The binder covered a mixed surface on its target, the Tn7 transposase TnsA N-terminal domain-containing protein from Pseudomonas: a stretch of strands and loops bearing aromatic, proline and basic side chains, and the face of a neighbouring helix. The binder itself was a helical miniprotein of 77 residues.

Target sequence: MTVRKVVTRRSNHYRGYFPSLKNKKPVPWESQLEGALFRLLELSPAVIGYVPQPSEERVPSLQGYFKYYPDVQVFLADGREWWFEVKPHDRLKIASVRQRLDAAERYFNATARNFSVITEKLIEAEPLAAGADSGLRRPVVNHFFSL

Starting binder sequence: QTLEELFDEFIDFPDPEDDDMKDVMADEADIFKETVRRYLKKEGDDEEAREEIKEYFKEYLKHQKENIKEEKEEEEQ

Structure prediction before any mutation:
């Protein structure tokens, strides 16, 4: 299996389930980009588990607050946890989207939680190393989880 | 039973008349096989581990079939 096969999907389904052995249960995804991320998380040695839509957050805004649902919480083998929003890069060009995600980032930081927005630029990037065992961690894992 | 026979038994041969499930499994089968290989290498390859994987996969198939049905109904309005 090549790294491109892991990331690329053939079907046009806009949601579905991923057969996660790390979680020992079907894991729902709500976009093709989420599905691609979950496949990378499943095969990464740095990841011991992940939970889609782990929580409902009350994020402060200028007009009070808004409800925010991070896309996934990732549990790392070194004990760290990371929360992600999964968003196509072009959606980050929309001012209202960026403003809400900036607010979410500040909120997570204020509660001492790691949070990042990730796009296809990292999820679909080619790995630096070839092979089934190592190829899936490079862009996403190297960027966020290598310390 | 060899690991490849296990895969043939429940991963590679979905319902032959369900084209949508075949398309989904074309995306998922190789990845799932790799995760099974890694799981068994780490946890040990015995009858108990293989039965756990089979039961999990049956649950996945149930959820995914329901999701495909719901998605089609939404497309039809």
């Amino acid at each position: 299996m090549t790294v491109r096969k892991v990331v690329t999907r053939r079907s046009n389904h806009y949601r579905g389930y991923f057969p996660s052995l790390k979680n020992k249960k079907p894991v729902p995804w709500e976009s093709q980009l989420e599905g691609a991320l979950f496949r990378l998380l499943e095969l990464s040695p740095a990841v011991i588990g992940y939970v889609p839509q782990p929580s409902e957050e009350r994020v402060p805004s200028l007009q009070g607050y808004f409800k925010y649902y991070p896309d996934v919480q990732v549990f790392l083998a070194d004990g760290r946890e990371w929360w992600f929003e999964v968003k196509p890069h072009d959606r980050l060009k929309i001012a209202s989207v960026r403003q809400r995600l900036d607010a979410a980032e500040r909120y997570f930081n204020a509660t001492a939680r790691n949070f990042s927005v990730i796009t296809e630029k990292l999820i679909e990037a080619e790995p630096l190393a070839a092979g089934a065992d190592s190829g899936l961690r490079r862009p996403v894992v190297n960027h966020f989880f290598s310390l | 039973q060899t690991l490849e026979e296990l895969f043939d038994e429940f991963i590679d041969f979905p319902d032959p008349e369900d084209d949508d499930m075949k398309d989904v499994m074309a995306d998922e089968a190789d990845i799932f096989k790799e995760t099974v290989r890694r799981y068994l290498k780490k946890e040990g390859d015995d009858e108990e581990a293989r039965e756990e994987i089979k039961e999990y996969f049956k649950e996945y198939l149930k959820h995914q079939k329901e999701n495909i049905k719901e998605e089609k109904e939404e497309e039809e309005q």

Every structure and binding outcome described here came from computation, with nothing measured at the bench. In the starting model, the binder's second helix lay across target Phe18, Pro19, Leu21 and the helical patch around Arg39 and Leu43. Its third helix ran from target Lys24 and Pro26, past Tyr17, to the loop holding Arg15. Each design introduced swaps into the best binder so far, called the parent sequence, and was compared with it.

Against the starting sequence, E4D/E28D likely won on binding. Binder position 4, in the first helix, had no lasting target contact with either residue. In the second helix, Glu28 had only grazed the target, whereas Asp28 rested against target Phe18 and Pro19 and formed a salt bridge with Arg39. The shorter side chain probably placed its charge better, although binder Glu74 lost a hydrogen bond to target Tyr14. Both swaps were carried forward.

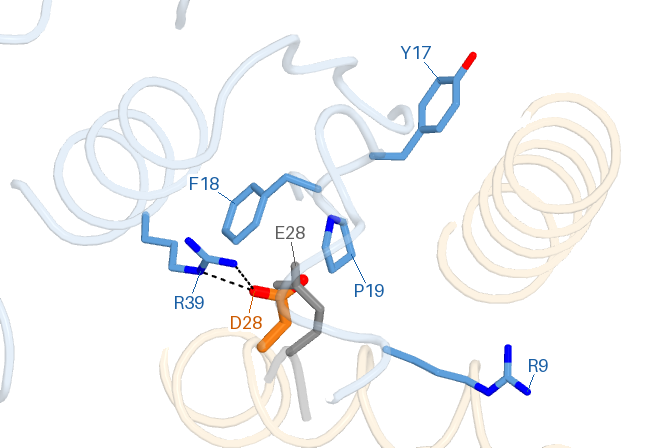
E28D is shown near target Phe18, Pro19 and Arg39, with the old side chain gray, the new one orange and target residues blue. Dashes in these pictures mark polar contacts in a single prediction; the discussion ignores those that don't recur across predictions.

Under E34K/Y60I, predicted affinity moved sharply downward. Binder Glu34 had leaned on target Leu43, while Tyr60, in the third helix, had covered target Tyr17, Phe18 and Pro19. The new complex could not be modelled reliably. Isoleucine lacks a broad aromatic face for that patch, but the charge reversal at 34 could also have contributed.

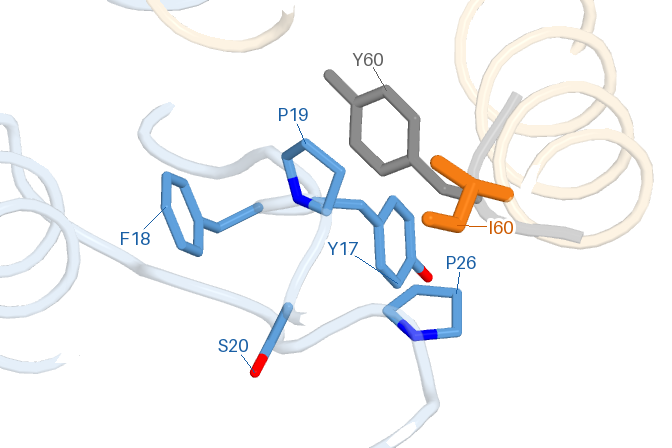
Y60I is shown with target Tyr17, Phe18, Pro19 and Pro26.

As a result of Y60I/N67Y, much of the computed affinity was lost, and again no dependable arrangement emerged. Binder Asn67 had hydrogen-bonded to target Arg15, including its backbone, and lain against Tyr17. A bulky tyrosine would struggle to copy that close polar fit. Y60I was common to both setbacks, which cast suspicion on it without isolating it.

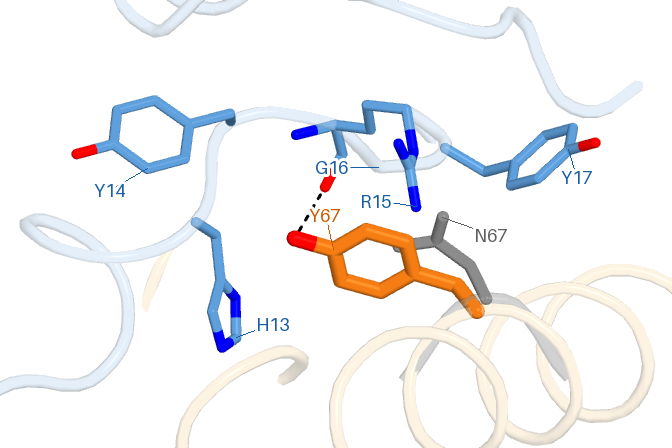
N67Y is shown with target Arg15, Gly16 and Tyr17.

Given Y39D/E52Q, the model expected essentially unaltered binding. Binder Asp39 still touched target Leu21, as the tyrosine had, while Gln52 gave up the salt bridge from Glu52 to target Lys24. Neither the ring nor that charge pair seemed essential, and the parent sequence was retained.

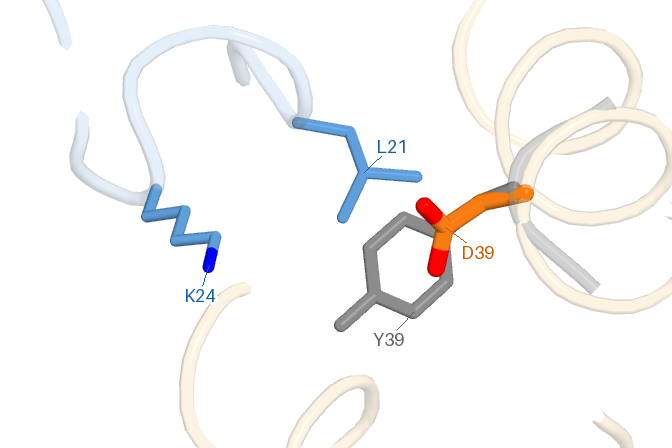
Y39D is shown beside target Leu21 and Lys24.

The predicted effect of V36Y/E71Q on binding was a reduction. Binder Tyr36 met target Leu21, as valine had. Gln71 exchanged the glutamate's hydrogen bond to target His13 for bonds to the backbone of Tyr14 and Arg15. Elsewhere, binder Asp28 lost touch with target Phe18, and binder Tyr60 with target Tyr17. The larger residue at 36 may have disturbed this central packing.

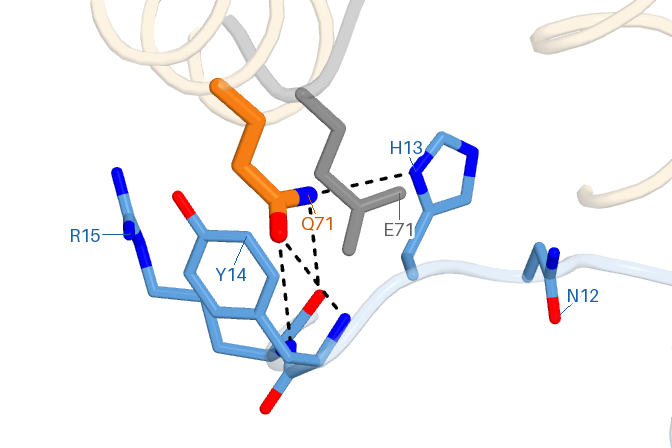
E71Q is shown with target His13, Tyr14 and Arg15.

Against the parent sequence, F32L/E70Y likely lost on binding by a wide margin, leaving the binder's placement uncertain. Binder Phe32 had covered target Pro19 and Leu21, whereas Glu70 had merely brushed target Arg15. Aromatic rings often sit well against proline, so losing the phenylalanine was a plausible, though untested, cause.

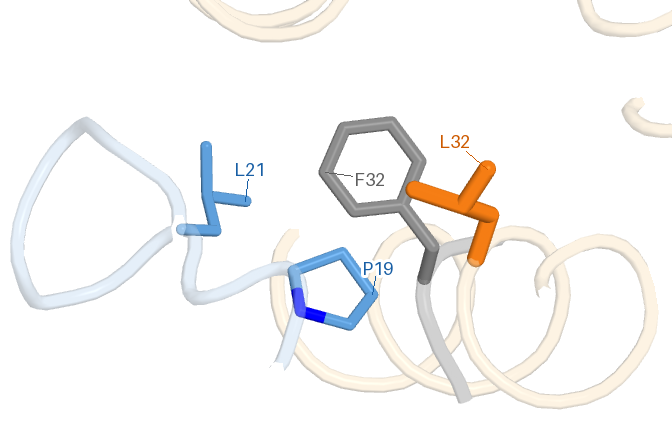
F32L is shown beside target Pro19 and Leu21.

Under T35L/N67D, modelled affinity fell steeply, and no trustworthy complex was obtained. Binder Thr35 had sat against target Glu42, where leucine would add nonpolar bulk. Aspartate at 67 might seem a natural partner for target Arg15, but it lacks the amide group with which asparagine can donate a hydrogen bond to a backbone carbonyl. Either change could have been responsible.

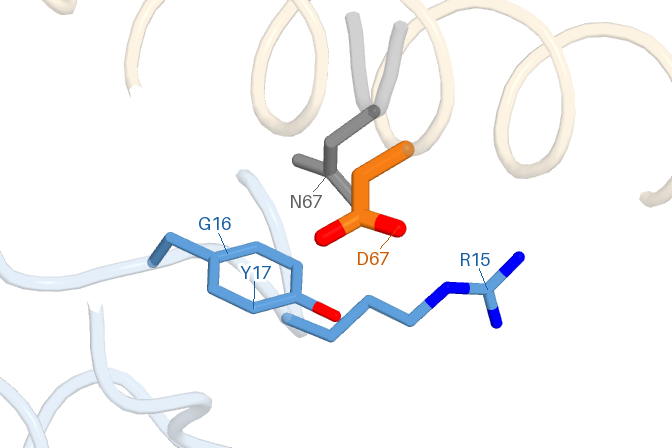
N67D is shown with target Arg15, Gly16 and Tyr17.

As a result of I31A/E52D, a large share of predicted affinity was lost. Binder Ile31, in the second helix, had occupied the space among target Phe18, Arg39 and Leu43, and alanine no longer reached Leu43. Asp52 dropped the salt bridge to target Lys24, while new contacts with target His13 and Tyr14 did not compensate. Since that bridge had seemed dispensable earlier, an underfilled site at 31 was the likelier explanation.

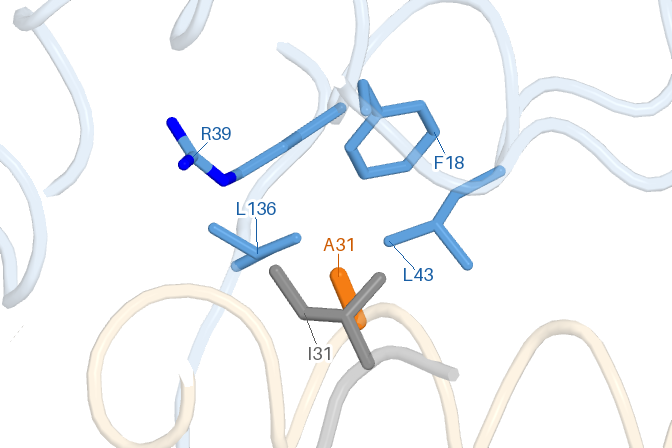
I31A is shown among target Phe18, Arg39 and Leu43.

Given V24N/I31D, the model expected greatly diminished binding and could not settle on a placement. Binder Val24 had only skimmed target His13. Asp31 would have put a charge between target Phe18 and Leu43, a desolvation cost that nearby Arg39 might not repay.

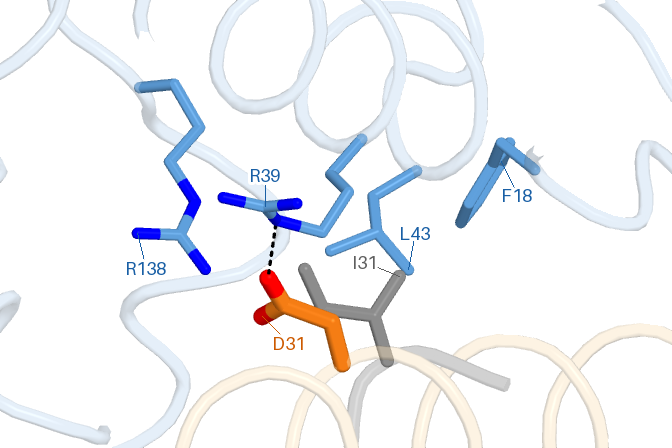
I31D is shown among target Phe18, Arg39 and Leu43.

The computed effect of I31V/E71Q on binding was an improvement. Binder Val31 kept the isoleucine's partners and added target Glu42, while binder Thr35 gained contact with target Leu21. Valine retains isoleucine's branching in a smaller volume, which perhaps let the helix settle closer. Gln71 left target His13 to lie against Tyr14 and Arg15, hydrogen-bonding to the latter's backbone. Because E71Q had also appeared in a losing design, its own value remained unclear. This became the parent sequence.

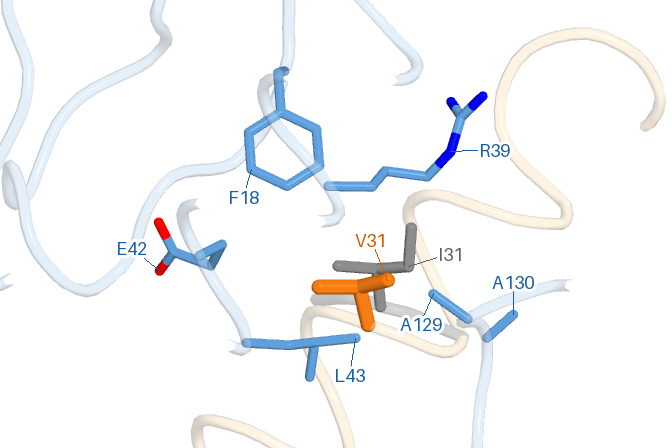
I31V is shown with target Phe18, Arg39, Glu42 and Leu43.

Against this new parent sequence, Y60F/Q64V likely lost heavily on binding. Binder Phe60 preserved the tyrosine's contacts and added target Pro26. Val64, however, could not replace the hydrogen bond from Gln64 to the backbone of target Tyr17. The binder shifted, and its Asn67 lost a backbone bond to target Arg15. This pointed toward Gln64 as an anchor, though the missing hydroxyl at 60 might also have mattered.

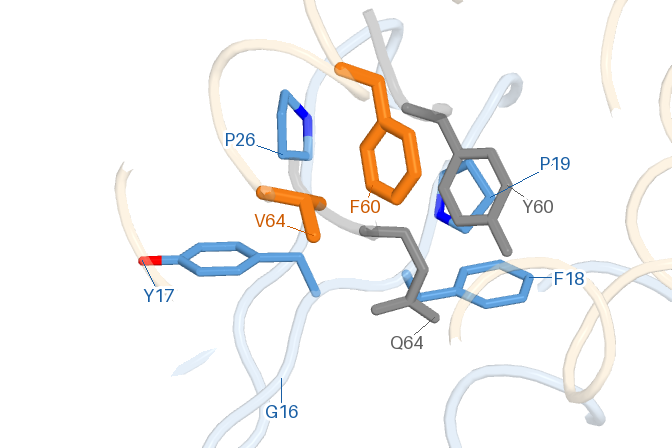
Y60F and Q64V are shown with target Tyr17, Phe18, Pro19 and Pro26.

Under D28S/Y60M, predicted affinity moved downward. Binder Ser28 still touched target Phe18 but lost Pro19 and the salt bridge to Arg39. Met60 reached target Pro19 and Pro26 while leaving Tyr17 and Phe18. The binder slid, its Val24 meeting target Trp29 and its Glu70 losing a salt bridge to target Arg15. Both the acid and the ring had probably helped hold it in register.

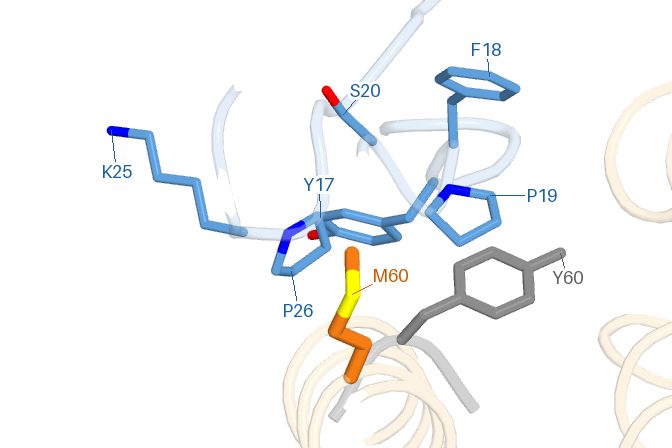
Y60M is shown with target Tyr17, Phe18, Pro19 and Pro26.

As a result of V24P/E59A, modelled affinity was lost on a large scale. Binder Val24 had lacked a stable target contact, and proline only grazed target Tyr14, Gln32 and Arg39. Ala59 gave up the glutamate's contact with target Pro26, and the repositioned binder loosened its hold around target Arg15. Proline cannot donate a backbone hydrogen bond, so it may have distorted the second helix.

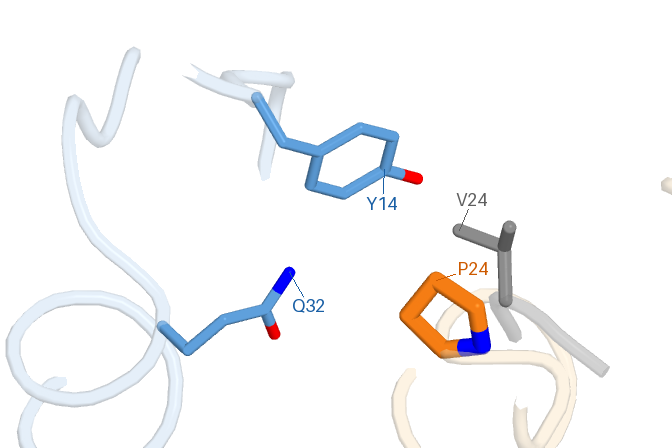
V24P is shown near target Tyr14 and Gln32.

Given E34Y/E52D, the model expected roughly unaltered binding, and the parent sequence stayed. Binder Tyr34 kept the contact with target Leu43 and removed an acid close to target Asp133. That relief may have been offset as binder Arg38 approached the like-charged target Lys22, although it also bonded to the backbone of target Glu42. Asp52 lost only a faint contact with target Lys24, supporting the idea that position 52 mattered little.

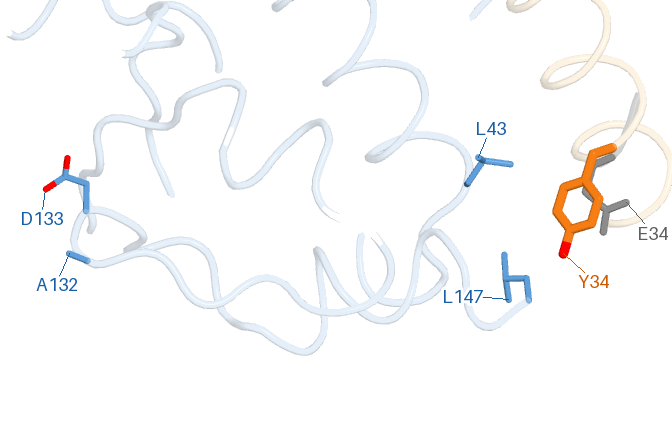
E34Y is shown with target Leu43, Ala132 and Asp133.

The predicted effect of V31L/E74L on binding was a large reduction, with no reliable complex to inspect. Leucine branches farther from the backbone than valine or isoleucine and may have fitted poorly between target Phe18 and Leu43. Replacing binder Glu74 also removed a salt bridge to target Arg15, so the blame could not be assigned.

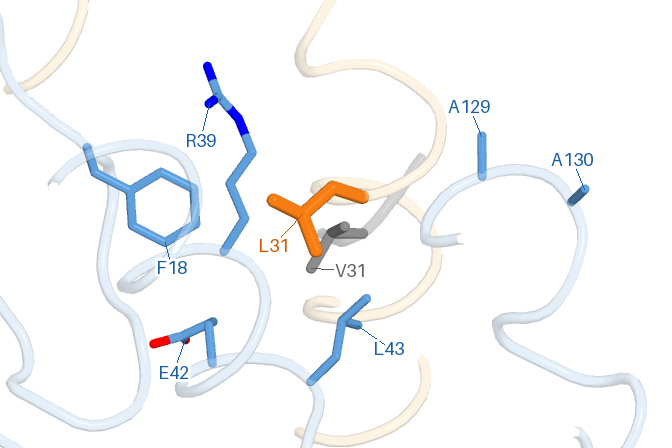
V31L is shown with target Phe18, Arg39, Glu42 and Leu43.

Against the parent sequence, D20Q/Y56F likely won on binding. Binder Asp20, early in the second helix, had made no persistent target contact, but the longer, neutral Gln20 hydrogen-bonded to target Tyr14 and Gln32. In the third helix, Phe56 kept the tyrosine's contacts with target Leu21 and Lys24 and added Pro19, Ser20 and Lys25, perhaps sitting deeper without the hydroxyl. As the binder shifted, its Asp18 engaged target Tyr14 in place of its Gln71, and its Met21 met target Trp29. Either swap could have driven the gain, and both were carried forward.

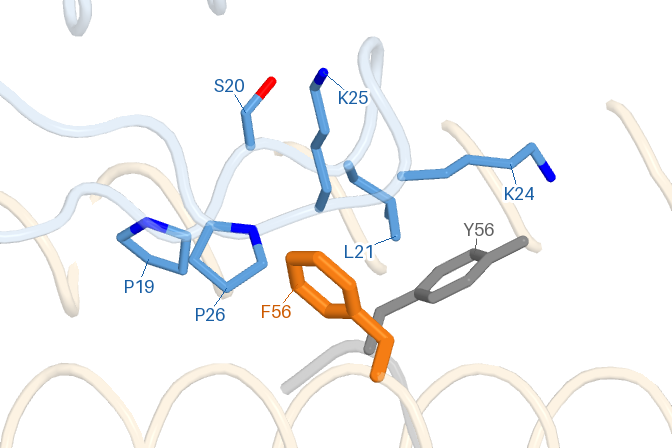
Y56F is shown with target Pro19, Ser20, Leu21, Lys24 and Lys25.

Under V31Y/Q64S, computed affinity dropped sharply. Binder Tyr31 touched target Phe18, Glu42 and Leu43 but lost the valine's contacts with Arg39 and Leu128. Ser64 no longer bonded to the backbone of target Tyr17. The binder moved, breaking the hydrogen bonds from its Asp18 and Gln20 to target Tyr14. The ring was probably too large, the serine too short, or both.

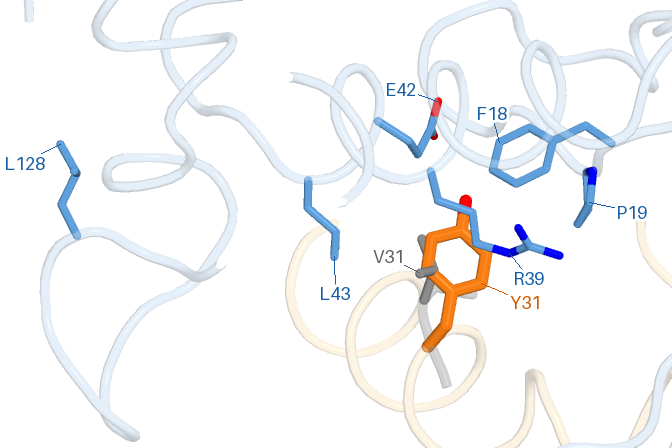
V31Y is shown with target Phe18, Arg39, Glu42, Leu43 and Leu128.

The best design overall carried E4D/D20Q/E28D/I31V/Y56F/E71Q. It was predicted to bind far better than the starting sequence, and its interface was modelled with confidence.

Final binder sequence: QTLDELFDEFIDFPDPEDDQMKDVMADDADVFKETVRRYLKKEGDDEEAREEIKEFFKEYLKHQKENIKEQKEEEEQ

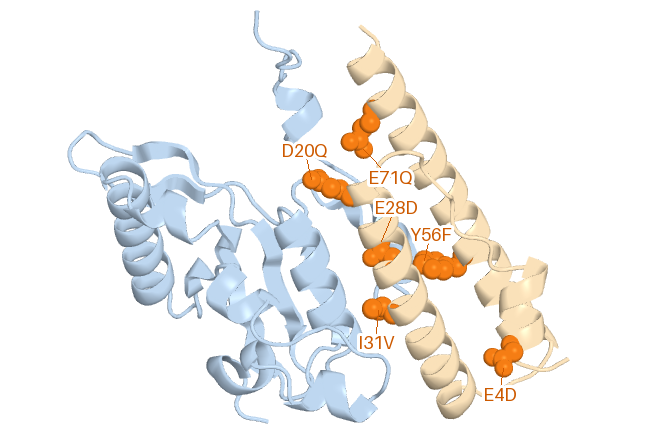
The final complex is shown with the target pale blue, the binder pale orange and the side chains that differ from the start as orange spheres.

Because swaps always came in pairs, the preference at each position remained an inference. The predictions favored a compact, branched hydrophobic residue at binder position 31, valine or isoleucine, between target Phe18 and Leu43, with a short acid at 28 facing target Arg39. They favored aromatic rings around target Pro19, supplied by binder Phe32, Phe56 and Tyr60. Along the exposed backbone of target Tyr17 and Arg15, they favored the amides of binder Gln64 and Asn67, with binder Glu74 pairing with that arginine. Binder Gln20 extended the polar contacts to target Tyr14 and Gln32, while positions 39 and 52 appeared tolerant, as did tyrosine at 34.

The changes to avoid, by the same predictions, were alanine, aspartate, leucine or tyrosine at binder position 31, loss of the ring at 32 or 60, replacement of the amides at 64 and 67, and proline at 24 within the helix.